# Designing a minibinder for a putative dehydratase

A tryptophan on a strand, next to a helix lined with phenylalanines, marks this site on the putative pterin-4-alpha-carbinolamine dehydratase of Zhouia amylolytica. The binder is a 64-residue minibinder with three helices. All structures and binding effects here are predicted by computation, not measured.

Target sequence: MSILSEDLIKIKLQELEYWDYIDGALHTSLDFKSFRDAFAMMTRIAFEAEAQNHHPDWSNVYNNLSIKLFTHDAGGVTEKDIKMATSIENIIKGE

Starting binder: GEKTRDEKLADFAEKFADKVADEDEISQELKEEFASEAIENGFIDEDTDVKALVKALFSAFKKS

This is the structural model for those sequences.
């Protein structure tokens, strides 16, 4: 899987609401009504990460969930990161 | 009628979010219940590294 150029990443992120390209990785910070809602979202993301065999770097503090997507083997953002970001977006918006 | 997979997943996620929020310390028993039910409901495959998934999820939060 090859590293995407910054221009291509920006094009792909045009269809996504929550993701930014910062310091070579995809980033989002999500605020929920409660810790319970944040943990429930993390659970759903964890299952999607297993399904795609691609796992986020994330942290939760109370009602906030911060997510970083990056392909370590490639040393940059790849189609795997875009696919995971899109899946997370769909979980946030449709479910 | 029978719930959809998405509805079952939402219910599962909320159930365990409640349990995690209510416990001062997350017991090994709770982690095992989470993993067992996730497999039983088909949310993860049997060949998933369940221990790694549980560790990644249950070590990532700060509820208070």
């Amino acid at each position: 899987m090859s590293i995407l150029s910054e221009d291509l990443i920006k094009i792909k992120l045009q269809e996504l609401e929550y993701w930014d390209y910062i310091d070579g990785a995809l980033h989002t910070s999500l605020d929920f009504k409660s810790f319970r809602d944040a943990f429930a979202m993390m659970t759903r993301i964890a299952f999607e990460a297993e399904a795609q065999n691609h796992h986020p770097d994330w942290s939760n503090v109370y009602n906030n969930l911060s997510i970083k997507l990056f392909t370590h083997d490639a040393g940059g953002v790849t189609e795997k990161d875009i696919k995971m970001a899109t899946s997370i977006e769909n979980i946030i918006k449709g479910e | 009628g029978e719930k959809t997979r998405d509805e079952k997943l939402a219910d599962f996620a909320e159930k365990f979010a409640d349990k995690v929020a209510d416990e001062d310390e997350i017991s090994q028993e709770l982690k095992e219940e989470f993993a067992s039910e996730a497999i039983e409901n088909g949310f993860i495959d049997e060949d998933t590294d369940v221990k790694a998934l549980v560790k990644a999820l249950f070590s990532a939060f700060k509820k208070s």

The binder's first and third helices lie against the target's helical face, from Phe35 to Glu50, while its tail runs along the target's strand from Trp58. Each mutant is compared with the parent sequence, meaning the best design so far.

## Leucine 9 to isoleucine

When leucine 9 is changed to isoleucine, predicted binding should persist unchanged. This first-helix residue still packs against the target's Phe47 and now reaches Arg44 too. Either greasy isomer seems to suit the aromatic ring, and the parent sequence stays.

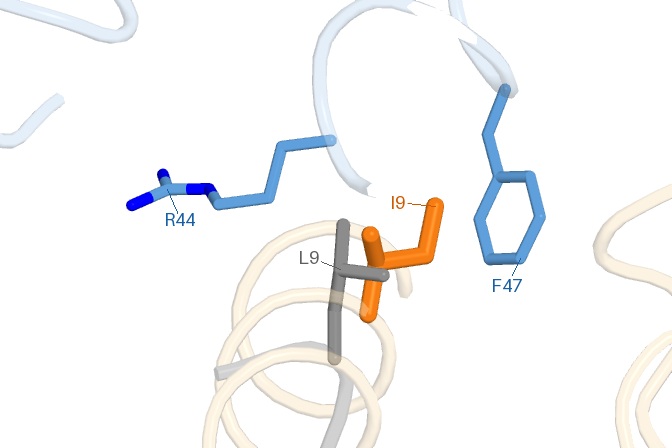
Leucine 9 to isoleucine near the target's Arg44 and Phe47, with the old side chain gray, the new one orange and target residues blue. Each close-up shows one of several predicted models, with close polar atoms joined by dashes; the text counts only contacts that most of the models share.

## Isoleucine 39 to lysine

The isoleucine 39 to lysine mutant looks like a wash in the prediction. Neither side chain makes lasting contact with the target from this spot on the second helix, which probably explains why the added charge matters little. The edit is not kept.

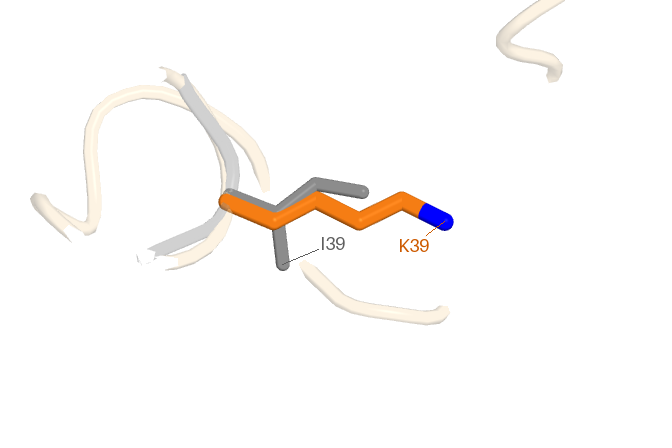
Isoleucine 39 to lysine, with no target residue near enough to draw.

## Phenylalanine 12 to lysine

With phenylalanine 12 changed to lysine, predicted binding is greatly reduced. The original ring, on the first helix, rests against the target's Thr43 and Phe47. The mutant has no reliable bound structure, but a charged chain is plausibly a poor substitute in so nonpolar a spot. The parent sequence stays.

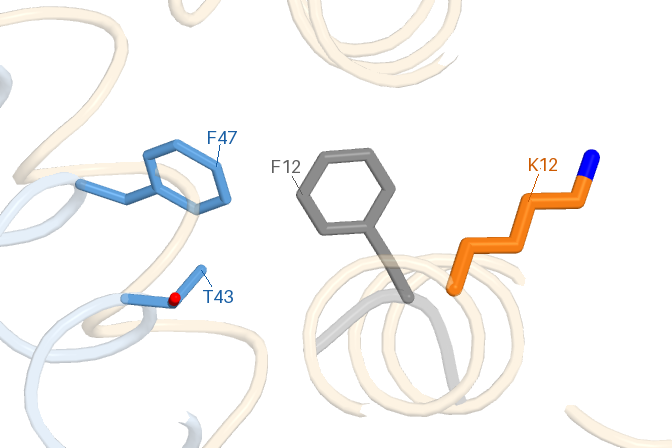
Phenylalanine 12 to lysine, laid onto the parent's pose by the target's Thr43 and Phe47.

## Alanine 60 to asparagine and phenylalanine 61 to valine

When alanine 60 becomes asparagine and phenylalanine 61 becomes valine, predicted binding strengthens. In the binder's tail, residue 60 keeps its packing against the target's Trp58 and its backbone hydrogen bond to the target's Asn60. Valine retains the ring's contacts with the target's Phe35, Phe39 and Asn60 and adds Met42. The tail may sit more snugly, though neither edit can be credited alone. Both enter the parent sequence.

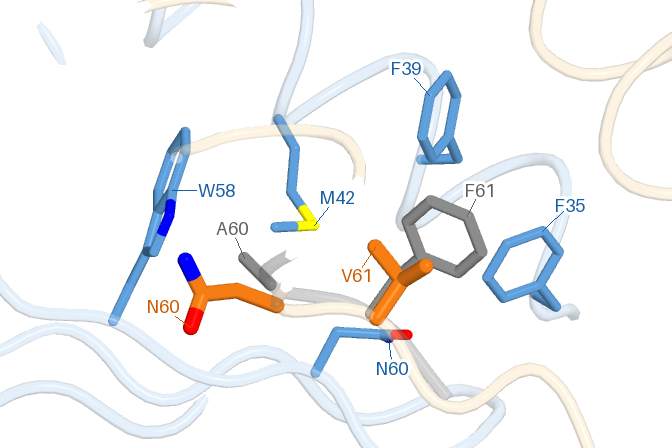
Alanine 60 to asparagine and phenylalanine 61 to valine, with the target's Phe35, Phe39, Met42, Trp58 and Asn60.

## Valine 61 to leucine

The valine 61 to leucine mutant looks about level with its parent in the model. Leucine touches the same target residues, Phe35, Phe39, Met42 and Asn60, so the extra carbon apparently fits without adding anything. Valine stays.

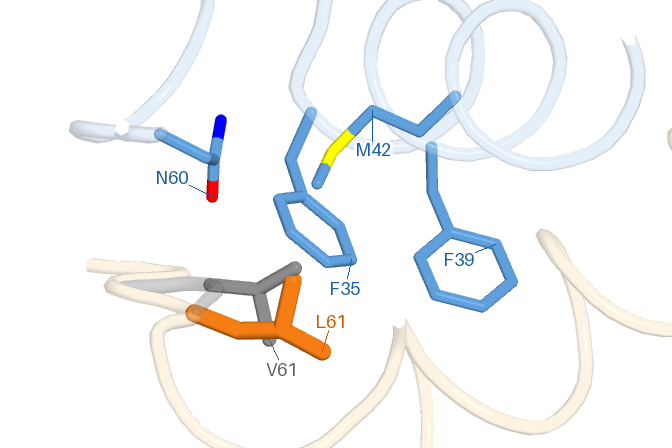
Valine 61 to leucine beside the target's Phe35, Phe39, Met42 and Asn60.

## Lysine 62 to tyrosine

With lysine 62 changed to tyrosine, binding is predicted to fall. The lysine's backbone hydrogen-bonds to the target's Asn60 and Tyr62, whereas tyrosine holds no stable contact, and the two preceding tail residues lose packing as well. Tyrosine has the same backbone atoms, so its side chain presumably shifts the tail away from the strand. Lysine stays.

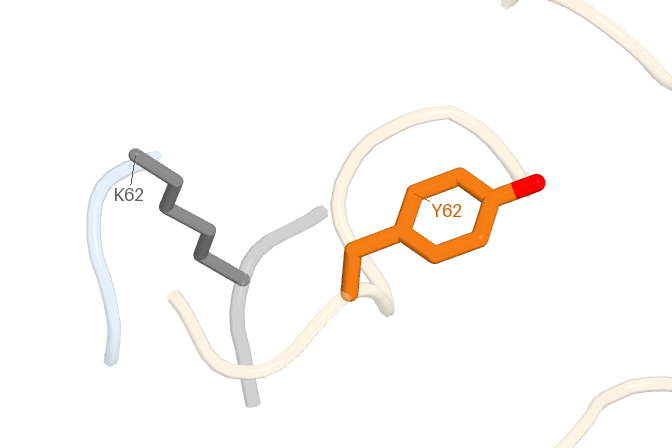
Lysine 62 to tyrosine, with the old binder laid onto the new pose and no target residue near enough to draw.

## Phenylalanine 16 to valine

When phenylalanine 16 is changed to valine, predicted binding improves. Both side chains only graze the target's Phe39 from the first helix, and the binder's Phe12 and Phe34 lose contact with the target's Thr43. The contacts do not explain the gain. Valine joins the parent sequence.

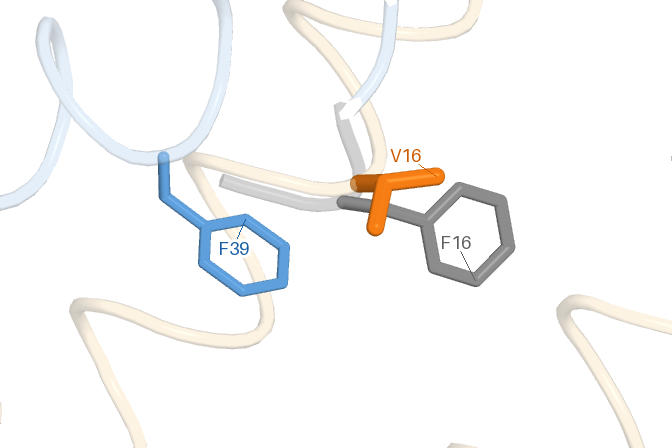
Phenylalanine 16 to valine near the target's Phe39.

## Glutamate 14 to aspartate and phenylalanine 58 to methionine

The mutant combining glutamate 14 to aspartate with phenylalanine 58 to methionine looks like a large step backward in the prediction. In the parent, Glu14 on the first helix forms a salt bridge with the target's Arg36, and Phe58 on the third meets the target's Phe39. A shorter acid might not reach, or a flexible chain might replace the ring poorly. No dependable pose emerges, and both edits are dropped.

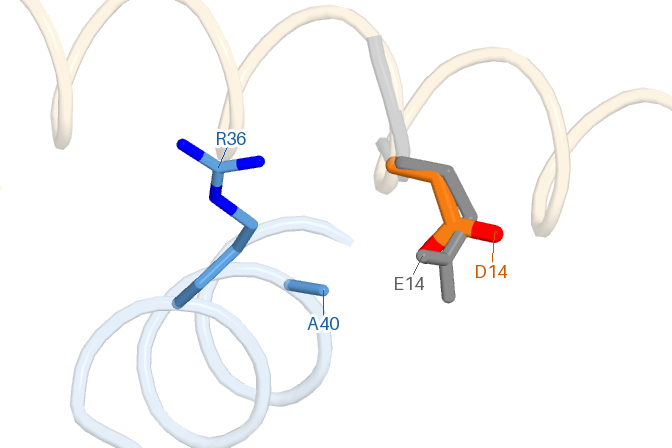
Glutamate 14 to aspartate near the target's Arg36 and Ala40.

## Alanine 13 to leucine and valine 20 to threonine

With alanine 13 changed to leucine and valine 20 to threonine, predicted binding drops sharply. On the parent's first helix, Ala13 nestles against the target's Ala40, Thr43 and Arg44, and Val20 against Phe35 and Phe39. Leucine may crowd the first spot, and threonine brings a hydroxyl to the second, aromatic one. The mutant's placement is too uncertain to check either idea, and neither edit is kept.

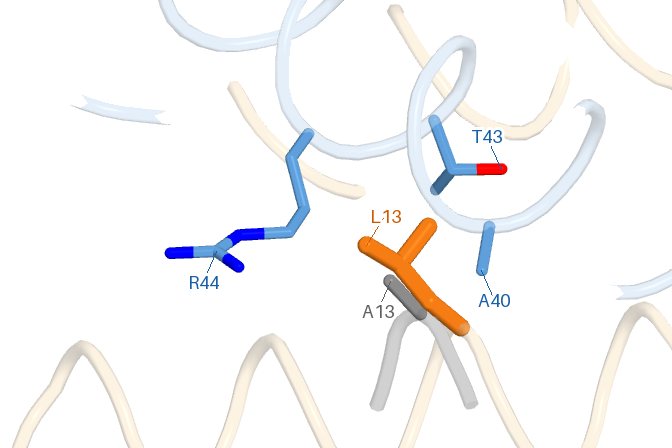
Alanine 13 to leucine, laid onto the parent's pose by the target's Ala40, Thr43 and Arg44.

## Valine 16 to isoleucine and lysine 63 to glutamate

When valine 16 becomes isoleucine and lysine 63 becomes glutamate, predicted binding weakens greatly. Residue 16 still only brushes the target's Phe39. In the tail, lysine lies against the target's Phe35 but glutamate does not, and the binder's Ala56 and Asn60 lose their hold on the target's Trp58. This suggests a loosened tail, though either edit could be responsible. The parent sequence stays.

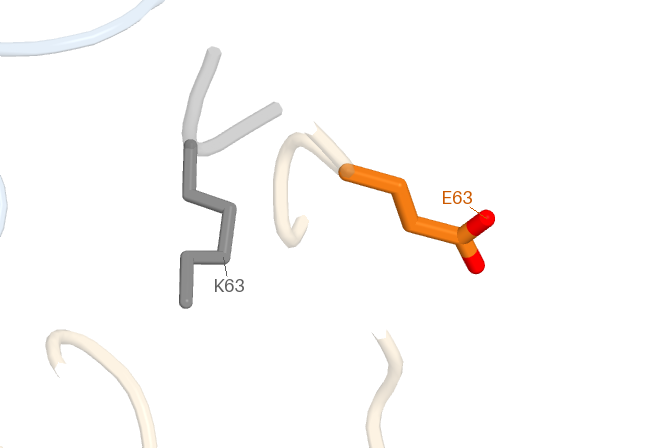
Lysine 63 to glutamate, with the old binder laid onto the new pose and no target residue near enough to draw.

## Serine 64 to glutamine

The serine 64 to glutamine mutant appears to make little difference to predicted binding. Either polar side chain at the binder's tip just skims the target's Tyr62, probably remaining mostly in water. Serine stays.

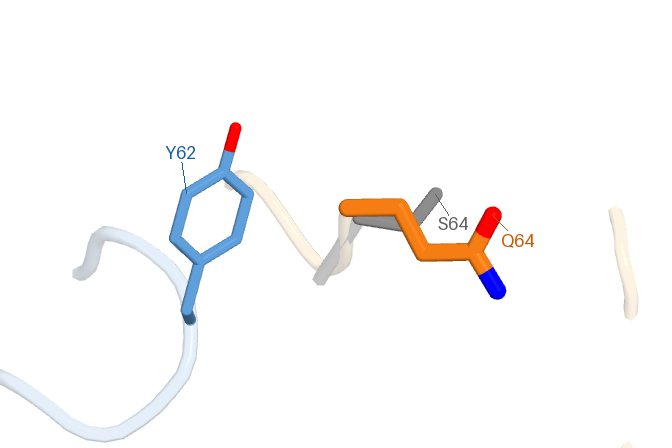
Serine 64 to glutamine near the target's Tyr62.

## Phenylalanine 12 to tyrosine and leucine 57 to glycine

With phenylalanine 12 changed to tyrosine and leucine 57 to glycine, binding is expected to be far weaker. The parent's Phe12 touches the target's Phe47, and its Leu57, on the third helix, covers the target's Phe39, Met42 and Thr43. Glycine removes that side chain and tends to destabilize helices, while tyrosine adds a hydroxyl to a greasy patch. Either could matter, and the model finds no convincing pose. Both edits are discarded.

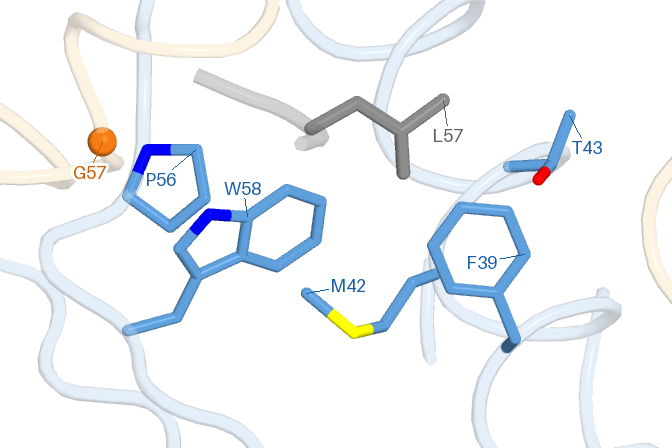
Leucine 57 to glycine, laid onto the parent's pose by the target's Phe39, Met42, Thr43, Pro56 and Trp58.

## Alanine 56 to leucine

When alanine 56 is changed to leucine, predicted binding strengthens. Alanine, on the third helix, offers only a backbone hydrogen bond to the target's Trp58. Leucine keeps that bond and packs against the target's Ala46, His55, Pro56 and Trp58, apparently filling a hollow between helix and strand. The edit enters the parent sequence.

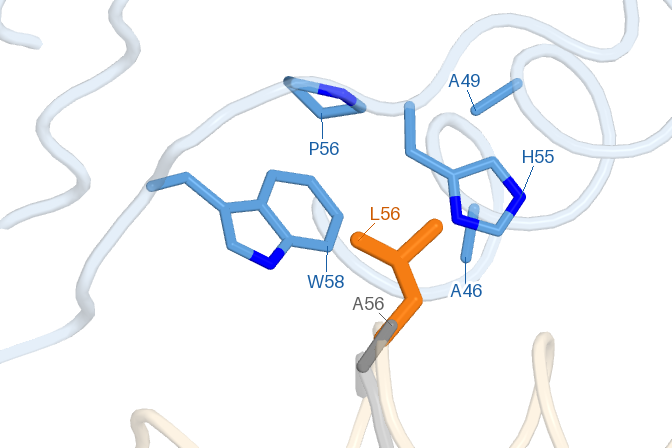
Alanine 56 to leucine among the target's Ala46, Ala49, His55, Pro56 and Trp58.

## Alanine 10 to threonine and leucine 56 to tryptophan

The mutant pairing alanine 10 to threonine with leucine 56 to tryptophan looks far worse in the prediction. On the first helix, threonine largely gives up alanine's contact with the target's Arg44. Tryptophan keeps leucine's neighbors and adds the target's Ala49, but loses the backbone hydrogen bond to Trp58. Its bulk may push the helix outward, although threonine could share the blame. Neither edit is kept.

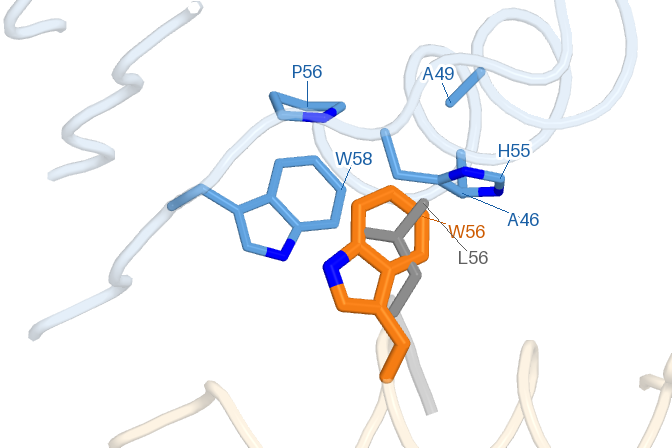
Leucine 56 to tryptophan among the target's Ala46, Ala49, His55, Pro56 and Trp58.

## Leucine 57 to phenylalanine

With leucine 57 changed to phenylalanine, predicted binding is much reduced. The ring keeps the target's Phe39, Met42, Thr43 and Ala46 and adds Trp58. However, the binder's Leu53 and Leu56 both lose the target's Ala46, and Leu53 also loses Phe47. A larger side chain seems to gain contact at its neighbors' expense. Leucine stays.

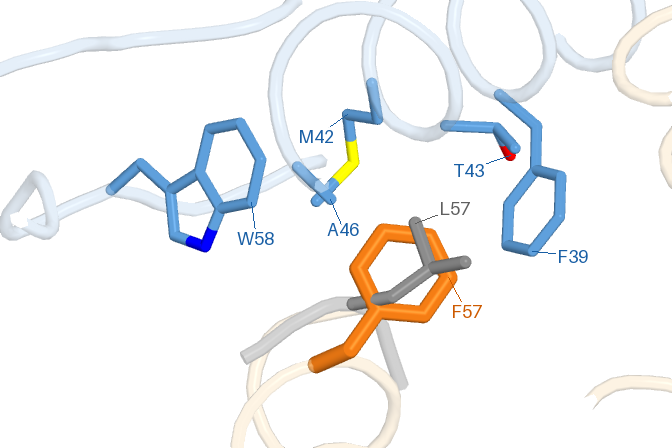
Leucine 57 to phenylalanine by the target's Phe39, Met42, Thr43, Ala46 and Trp58.

## Alanine 10 to leucine and alanine 21 to glycine

When alanine 10 becomes leucine and alanine 21 becomes glycine, predicted binding weakens. Residue 10 still meets the target's Arg44. Farther along the first helix, glycine loses most of alanine's packing against the target's Phe35 and Arg36, and the salt bridge from the binder's Glu14 to Arg36 disappears. The missing methyl group is a plausible but unisolated cause. The parent sequence stays.

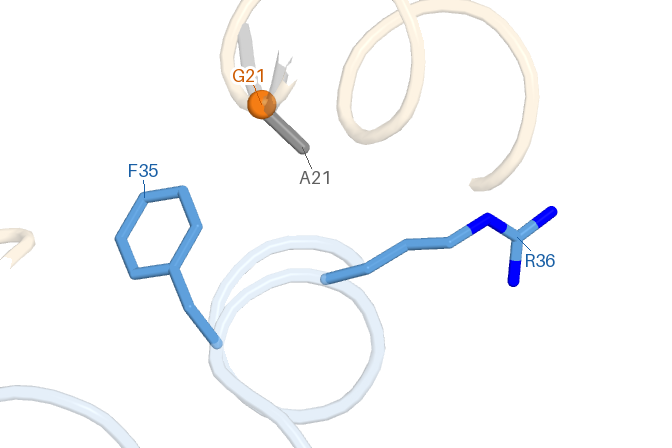
Alanine 21 to glycine near the target's Phe35 and Arg36.

## Valine 61 to serine

The valine 61 to serine mutant looks like an even trade in the model. Serine lets go of the target's Phe35 and Met42, keeps Phe39 and Asn60, and gains a hydrogen bond to that asparagine. The polar bond may offset the lost packing. Valine is retained.

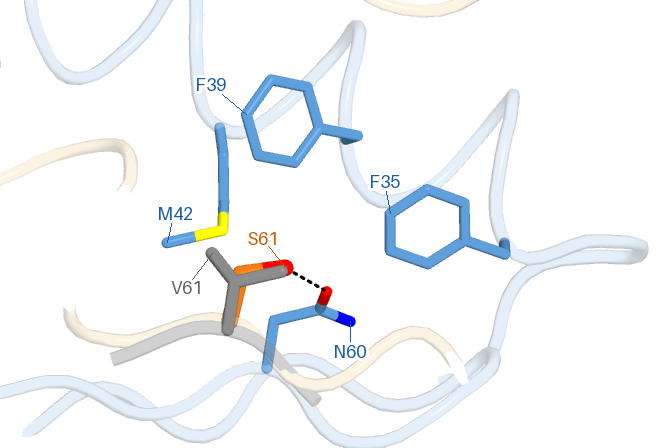
Valine 61 to serine beside the target's Phe35, Phe39, Met42 and Asn60.

## Phenylalanine 58 to tyrosine and serine 64 to threonine

With phenylalanine 58 changed to tyrosine and serine 64 to threonine, predicted binding is maintained. Tyrosine preserves the ring contact with the target's Phe39, and threonine, like serine, hardly meets the target's Tyr62. These conservative edits appear tolerated together, but are not carried forward.

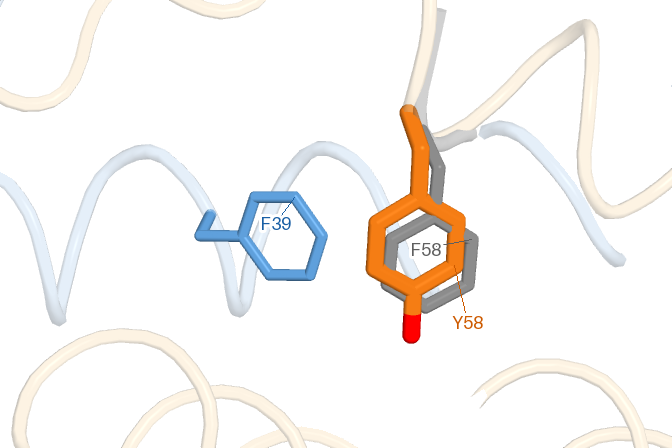
Phenylalanine 58 to tyrosine near the target's Phe39.

## The resulting design

The best design carries phenylalanine 16 to valine, alanine 56 to leucine, alanine 60 to asparagine and phenylalanine 61 to valine. It is predicted to bind far better than the starting binder, with a confidently modelled interface.

Final binder: GEKTRDEKLADFAEKVADKVADEDEISQELKEEFASEAIENGFIDEDTDVKALVKLLFSNVKKS

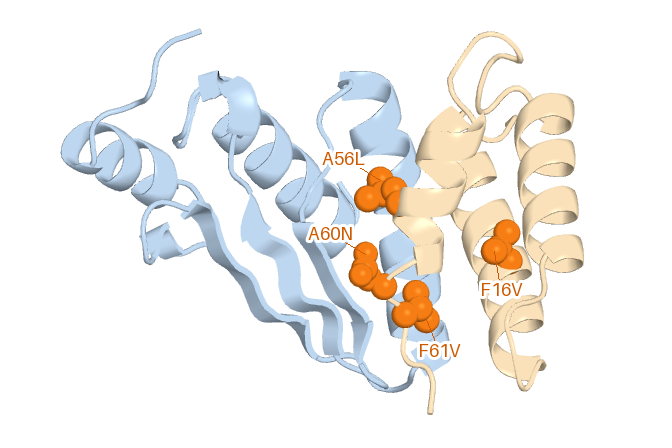
The final complex, with the target pale blue, the binder pale orange and side chains that differ from the start as orange spheres.

## What this target wants from a binder

The predictions favor a nonpolar face with carefully sized side chains. Leucine suits binder position 56, beside the target's Trp58, and position 57, over Phe39, Met42 and Thr43. The target's Phe47 is met by phenylalanine at binder position 12 and leucine or isoleucine at 9, while Phe39 accepts either tested ring at 58 and favors valine over phenylalanine at 16.

The favored first helix keeps alanines at 10, 13 and 21, valine at 20, and acids at 14 and 18 facing the target's Arg36, though none was varied alone. The tail pairs its backbone with the target's strand through binder Asn60 and Lys62, with Lys63 against the target's Phe35. Binder position 61 accepts valine, leucine or serine, and 39 and 64 appear tolerant.

The predictions argue against lysine at binder position 12, phenylalanine at 57 and tyrosine at 62. Paired edits also counsel caution with tryptophan at 56, glycine at 21 or 57, and glutamate at 63. Extra contact appears most useful when it leaves neighboring packing and the backbone hydrogen bonds intact.